User: The target is an anti-sigma factor antagonist from Leptospira.

Target sequence: METKSDPLNQKSNELKFSIENISSSGTLPGPAIIVQIQGDINIFSAKKLKDAFNEAIEKKVYIHLIDLSGVRTMDSSGIATFIGAQNQLSKIAGGGLVLYSLTPQIEKMLELTRLKALFRTASNFSEAIRILSV

Starting minibinder: SIDEVVERIIRILKRIYPDNPRVDRLIQYYRKYPDDLDAIALFAGEIAPFVFFDLPDDDDIVNNPDYLELKRLIDELFRLLAEESADD

A model of the two together, with the target as the first chain:
């Protein structure tokens, strides 16, 4: 059970995400990160994600697999962060970003805003791997 | 209206990025298809990183009135697009 109190609401608004590095597999063109995200994505947590994406790129990890199964809401800063990272990675040979396991709320939001076509999405991890392997 | 919000976004973009070829191409694309909601969404989605991702720090957004206004307008544009797409 998570309380919404400050130190509060800042701790409960803190993006909880984990990053797992995987070595190049026979299907991926290079090393990848798996980013599992818990909580809502807002301007503060989007900044943390941006920093993590940039750090991975600096380490030459150009395959980003983003697990959104723990994300209920995402605002324009989150949308822009993923689009920006995707655009940067698409300029790199073998680079790419896939969002996977979208919650119904995120799926609906992307459909209503007509932004889903701008992303590569997958229903699960295995599908996300296949998208970035071709 | 969507048209009014996009024109305000374009005005700010031309001031901040007067010689940016990607911004110019996105503006031209919008103007070619100004009534196409999918085209407007693509414009909005491709412009949004200029204020939320490509800037060096988020502090620059907070302290720059043009970037704050641009963020607000992009938020509004996404909201208007969602309203136009809703099943009513």
């Amino acid at each position: 059970m998570e309380t919404k109190s400050d130190p509060l609401n800042q701790k409960s608004n803190e993006l909880k995400f984990s990053i797992e590095n995987i070595s190049s597999s026979g299907t991926l063109p290079g090393p990848a990160i798996i980013v599992q995200i818990q909580g809502d994505i807002n301007i503060f947590s989007a900044k943390k994600l941006k920093d993590a994406f940039n750090e991975a790129i600096e380490k030459k990890v150009y395959i980003h697999l983003i697990d959104l199964s723990g994300v209920r809401t995402m605002d324009s800063s989150g949308i822009a962060t993923f689009i920006g990272a995707q655009n940067q990675l698409s300029k790199i040979a073998g680079g790419g970003l896939v969002l996977y396991s979208l919650t119904p709320q995120i799926e609906k939001m992307l459909e209503l805003t007509r932004l889903k076509a701008l992303f590569r999405t997958a229903s699960n991890f295995s599908e996300a791997i296949r998208i970035l392997s071709v | 209206s969507i048209d009014e919000v996009v024109e305000r976004i374009i005005r700010i973009l031309k001031r901040i990025y007067p010689d940016n070829p990607r911004v110019d191409r996105l503006i031209q694309y919008y103007r070619k298809y100004p009534d196409d909601l999918d085209a407007i969404a693509l414009f909005a989605g491709e412009i949004a990183p200029f204020v939320f991702f490509d800037l060096p720090d988020d502090d620059d957004i907070v302290n720059n009135p043009d970037y704050l206004e641009l963020k607000r307008l992009i938020d509004e544009l996404f909201r208007l697009l969602a309203e136009e797409s809703a099943d009513d």

Model: All structures and effects on binding here are a model's predictions, not measurements.

User: Would changing the binder's Lys32 to Arg, Phe53 to Trp and Lys71 to His alter binding?

Model: Yes, it is predicted to bind more strongly. Trp53 keeps the phenylalanine's packing on target Lys50, Thr81, Gly84 and Ala85, reaches target Phe53 and Asn54, and adds hydrogen bonds to target Gln88 and the Gly84 backbone. His71 lies against target Ile43 as lysine did, and position 32 makes no lasting contact. The larger ring plausibly helps, though it isn't tested alone. This variant becomes the template, the best so far, on which further changes build.

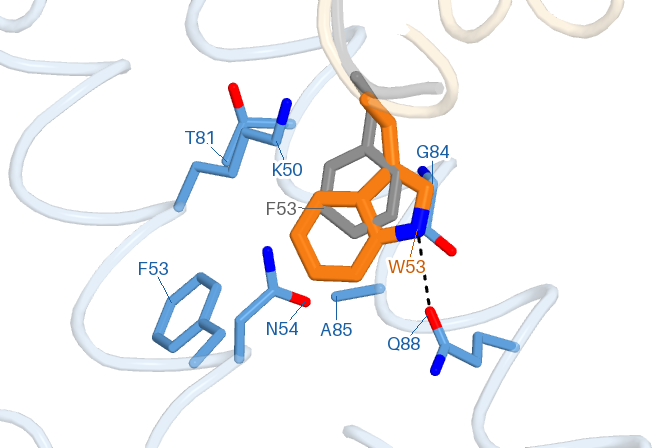
Phe53 to Trp beside target Lys50, Phe53 and Gln88, with the old side chain gray, the new one orange and target residues blue. The close-ups each come from a single predicted structure, whose polar contacts are dashed; some don't hold up in repeat predictions, and the text doesn't count them.

User: Do Phe52 to Ile and Leu81 to Ile give better affinity than the template has?

Model: Yes, better predicted affinity, and both are kept. Ile52, in helix 3, retains target Ile43 and Ser77, trading Ser76 and Ala80 for packing on Lys50. Ile81, in helix 4, settles against target Thr113, which leucine only grazed. Binder His71 gains a hydrogen bond to target Ser76, while backbone bonds to Lys50 are lost. Closer packing may outweigh those losses.

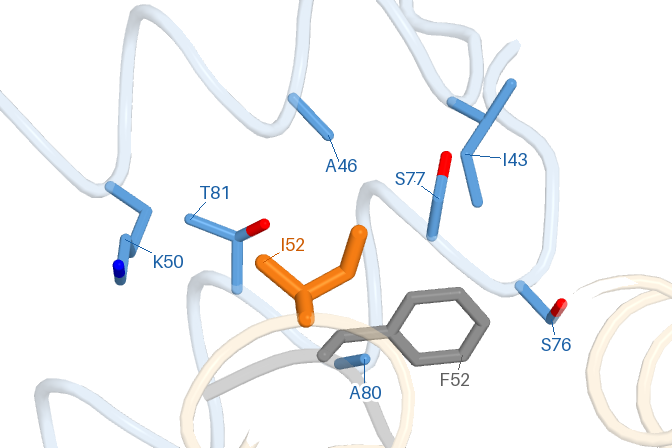
Phe52 to Ile, with target Ile43, Lys50 and Ser77.

User: Up, down or flat: binding after Pro34 to Lys?

Model: Up, in the prediction, so Lys34 joins the template. Neither residue at this loop position holds any contact with the target, and the contacts don't explain the gain.

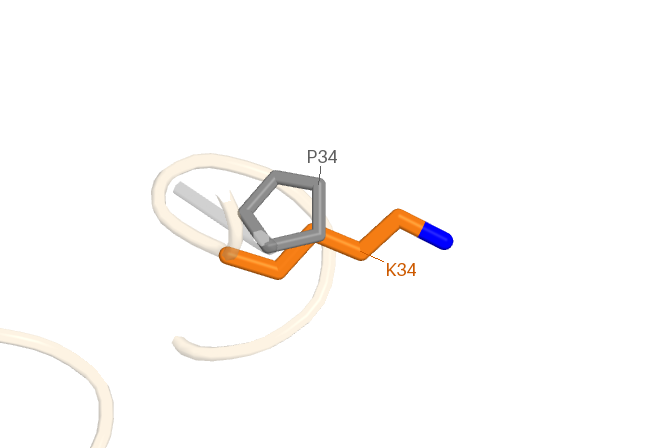
Pro34 to Lys, with no target residue near enough to draw.

User: What would you anticipate from Ala48 to Gly, Ile52 to Phe and Asp75 to Pro?

Model: A large predicted decline, so the template stands. Gly48 all but loses target Ala80, and Phe52 exchanges target Lys50 for Ala80. Pro75 still touches target Ser76 but lacks aspartate's hydrogen bonds to it. Glycine and proline both tend to destabilize helices, which may contribute.

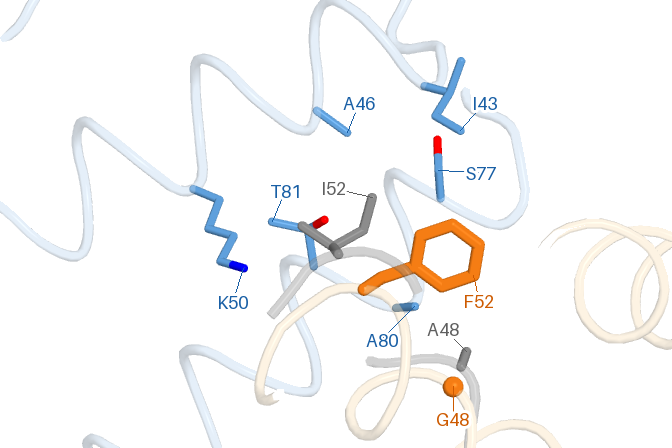
Ile52 to Phe and Ala48 to Gly, with target Lys50, Ser77 and Ala80.

User: Would Leu37 to Trp, Ile52 to Trp and Ala86 to Arg make it bind any differently?

Model: No, essentially no differently in the model, and they are dropped. Trp37 rests on target Arg114 as leucine did, and Arg86 meets target Leu112 more closely. Trp52 spreads across target Ile43, Ala46, Lys47 and Ala80 and hydrogen-bonds to Thr81. However, binder Leu42, Ala48 and Pro49 each lose a contact, so the added bulk may simply redistribute the packing.

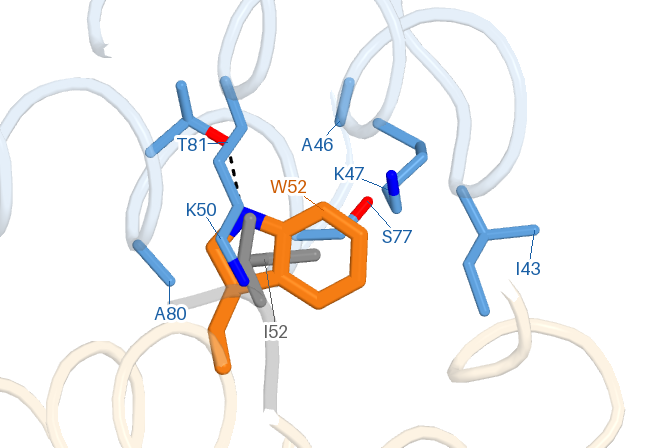
Ile52 to Trp, with target Ile43, Lys47, Lys50 and Thr81.

User: Do Asp38 to Tyr, Ala41 to Asp and Ala48 to Tyr improve affinity?

Model: No, predicted affinity is far poorer, and they are discarded. The model cannot place the binder reliably, so the new contacts are unknown. In the template, Asp38 forms a salt bridge with target Arg114, Ala41 lies against that arginine, and Ala48 meets target Ala80. Losing the charge pair or crowding either alanine's site could be responsible.

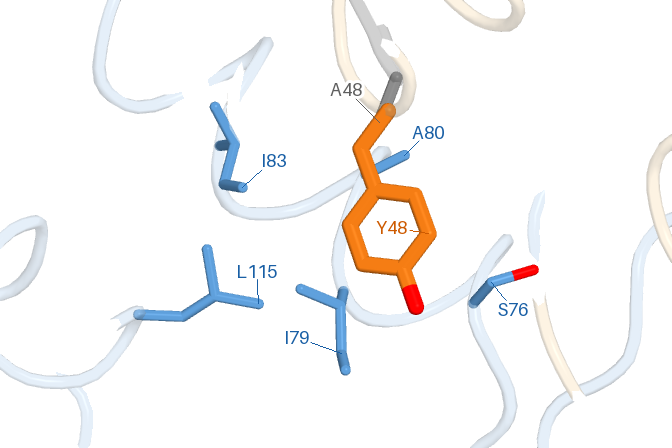
Ala48 to Tyr, with target Ile79, Ala80 and Ile83.

User: Is binding up, down or flat after Asp59 to Glu, Ile61 to Met and Ile74 to Leu?

Model: Flat, as modelled, so none is adopted. In the loop, Glu59 loses a marginal contact with target Lys47, and Met61 takes over isoleucine's contact with target Ile43. Leu74 sits closer to target Ser76. These conservative swaps largely preserve the chemistry.

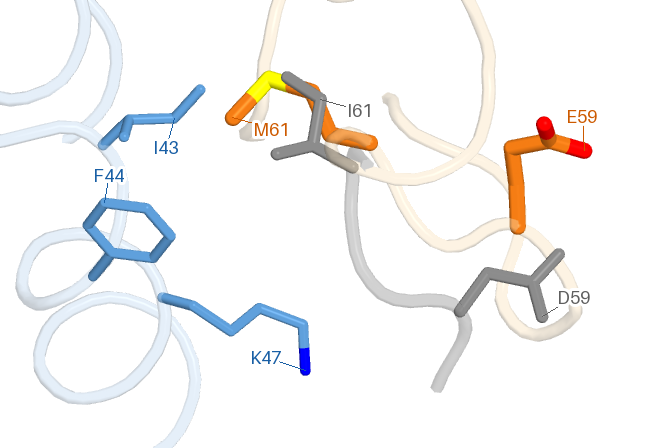
Ile61 to Met and Asp59 to Glu, with target Ile43, Phe44 and Lys47.

User: What would you expect from Ile52 to Asn alone?

Model: A steep decline in predicted binding, so isoleucine stays. Asn52 hydrogen-bonds to target Thr81 and, through its backbone, to Lys50, but gives up the packing on Lys50 and Ser77. Neighboring binder Trp53 loses its bonds to the backbone of target Ala80 and Thr81, while gaining one to Gln88. The site seems to need nonpolar bulk, since burying an amide carries a cost in shed water.

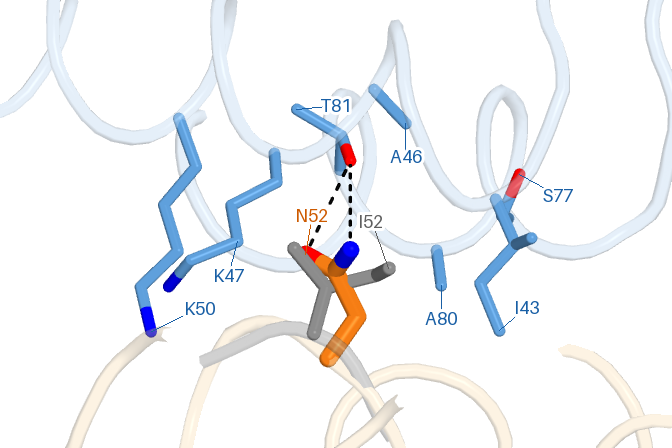
Ile52 to Asn, with target Lys50, Ser77 and Thr81.

User: Would Glu46 to Gln, Ile52 to Val and Phe78 to Tyr shift binding?

Model: Yes, it is expected to bind more weakly, and the template holds. Gln46 gains a hydrogen bond to target Asn87. The shorter Val52 leaves target Lys50 and touches Ala46, Ser77 and Ala80. Tyr78 keeps target Ser76, Ile79 and Leu115, but brings a hydroxyl to a mostly nonpolar patch. Either of the last two could explain the drop.

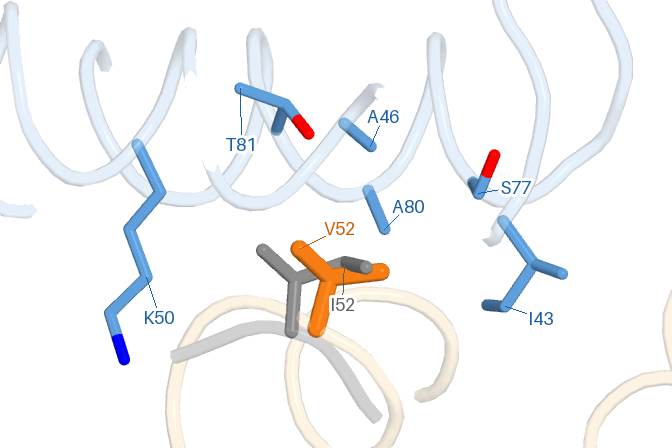
Ile52 to Val, with target Ala46, Ser77 and Ala80.

User: Does His71 to Arg raise affinity?

Model: No, computed affinity is much poorer, so histidine remains. Arg71 still lies against target Ile43 but loses the hydrogen bond to Ser76, and binder Trp53 loses its bonds to the target backbone. The compact ring probably fits here better than a long, charged chain.

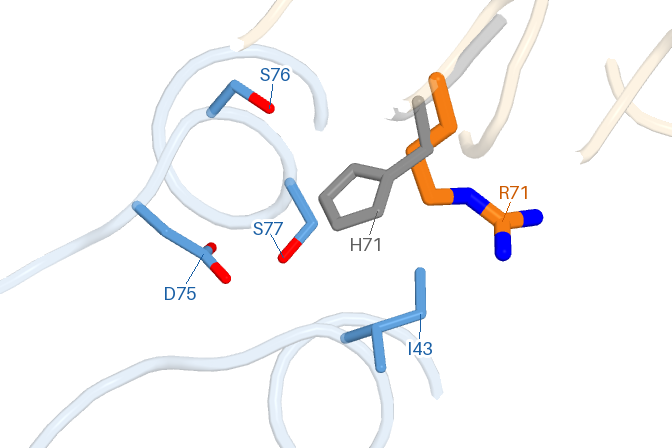
His71 to Arg, with target Ile43, Asp75 and Ser76.

User: Up, down or flat for Leu42 to Ala with Asp75 to Asn?

Model: Flat, by prediction, and neither is kept. Asn75 preserves the hydrogen bonds to target Ser76 and removes a like-charge pairing with the target's own Asp75. Meanwhile, Ala42 loses target Leu118, and binder His71 loses its bond to Ser76. The effects may cancel, or all be small. That lost bond alone probably doesn't explain the earlier drop with Arg71.

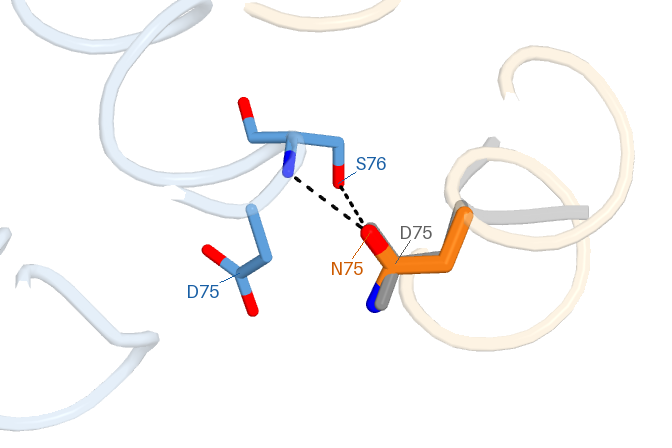
Binder Asp75 to Asn, with target Asp75 and Ser76.

User: What outcome would you anticipate for Pro49 to Ala and Asp57 to Leu?

Model: Essentially no change in predicted binding, so the template stays. Ala49 keeps target Ile83 but loses Gly84, while Leu57 brings the loop a new contact with target Lys50. Alanine appears to be an adequate substitute for proline.

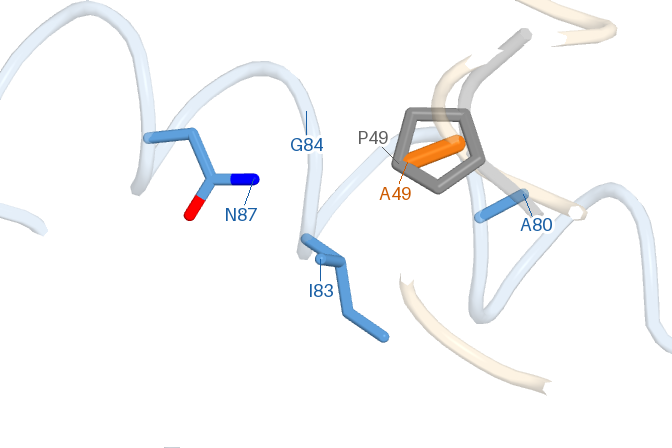
Pro49 to Ala, with target Ile83 and Gly84.

User: Would it bind differently with Asp38 to Tyr, Pro49 to Tyr and Asp75 to His?

Model: Yes, far more weakly in the model, with no dependable placement on the target, so these are set aside. Tyr38 again removes the charge that pairs with target Arg114, Tyr49 may be too large beside target Ile83 and Gly84, and His75 replaces a hydrogen-bond partner of target Ser76. Both unplaced variants contain Tyr38, which is suggestive but doesn't isolate it.

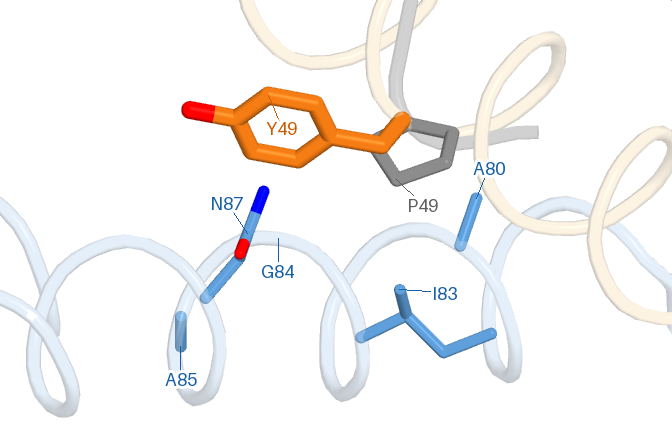
Pro49 to Tyr, with target Ala80, Ile83 and Gly84.

User: Is affinity better with Pro49 to Thr, Trp53 to Ser and Val62 to Ile?

Model: No, it is predicted to be far poorer, and the template is unchanged. Thr49 keeps target Ile83 though not Gly84, and Ile62 keeps target Phe44. Ser53 loses tryptophan's entire footprint, from target Lys50 to Gln88, making it the likeliest cause.

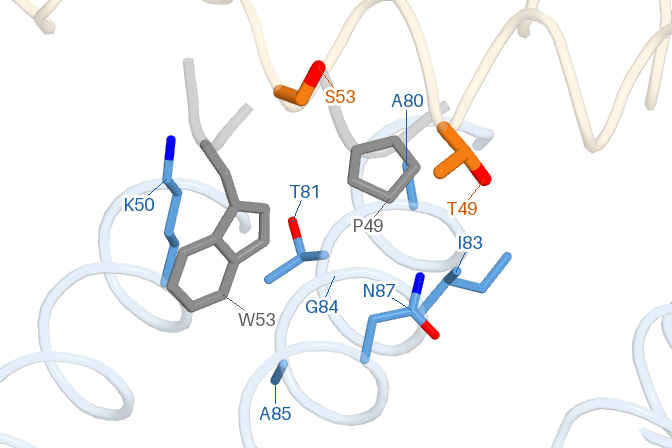
Trp53 to Ser and Pro49 to Thr, with target Lys50, Thr81, Ile83 and Gly84.

User: Does binding go up, down or stay flat after Gly45 to Ala, Pro49 to Ala and Ile74 to Phe?

Model: Up, as computed, and this becomes the template. Ala49 touches target Ala80 and Ile83, and binder Glu46 gains a hydrogen bond to target Asn87. Like the residues they replace, Ala45 only skims target Ile83, Leu115 and Leu118, and Phe74 only skims Ser76. Replacing glycine and proline may steady helix 3, although the earlier variant with Ala49 showed no gain.

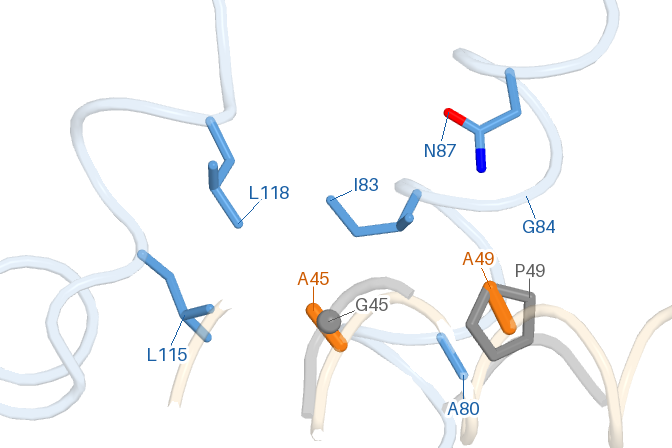
Pro49 to Ala and Gly45 to Ala, with target Ala80, Ile83, Leu115 and Leu118.

User: What would you expect from Glu46 to Val, Val62 to Ile and Asp75 to Leu?

Model: A predicted decline, so they are not kept. Val46 cannot hydrogen-bond to target Asn87, and Ile62 retains target Phe44 but loses Ile43. Leu75 forfeits the bonds to target Ser76 and rests against the target's charged Asp75. Nonpolar groups likely suit these polar partners poorly.

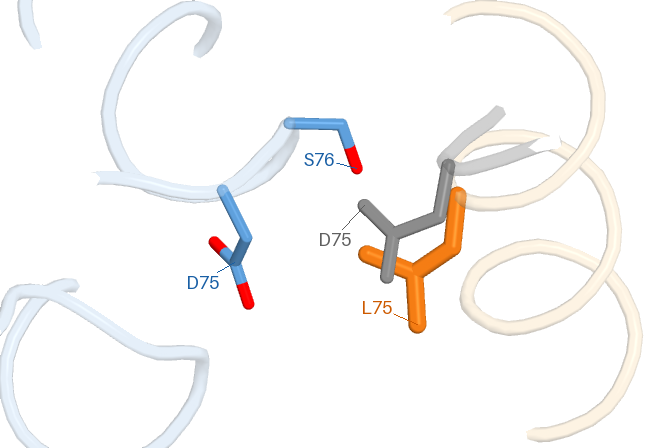
Binder Asp75 to Leu, with target Asp75 and Ser76.

User: Which design is best overall, and what does this target want?

Model: The variant that added Ala45, Ala49 and Phe74 is best, with a confidently modelled interface and far better predicted binding than the start.

Final sequence: SIDEVVERIIRILKRIYPDNPRVDRLIQYYRRYKDDLDAIALFAAEIAAFVIWDLPDDDDIVNNPDYLELHRLFDELFRLIAEESADD

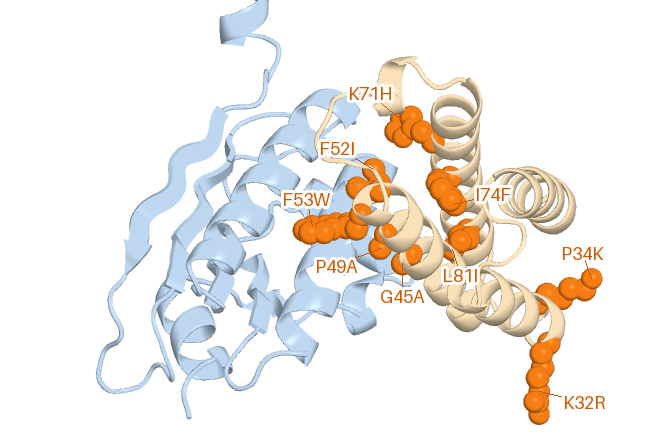
The whole final complex, with the target pale blue, the binder pale orange and side chains that differ from the start as orange spheres.

The predictions favor a large aromatic at binder position 53, with tryptophan spanning target Lys50, Gly84 and Gln88, and a nonpolar neighbor at 52, preferably isoleucine. They favor small residues at 45, 48 and 49, facing the target helix that carries Ala80 and Ile83. On helix 4, Phe78, Ile81 and Ala82 cover target Ile79, Leu112, Thr113 and Leu115.

The favored polar contacts are binder His71 and Asp75 with target Ser76, binder Glu46 with target Asn87, and binder Asp38 and Asp88 with target Arg114. Asparagine also appears tolerated at 75.

The clearest changes to avoid are asparagine at 52 and arginine at 71, each tested alone. Evidence from combined changes also argues against shrinking Trp53, placing tyrosine at 38, 48 or 49, and removing the hydrogen-bonding group at 75.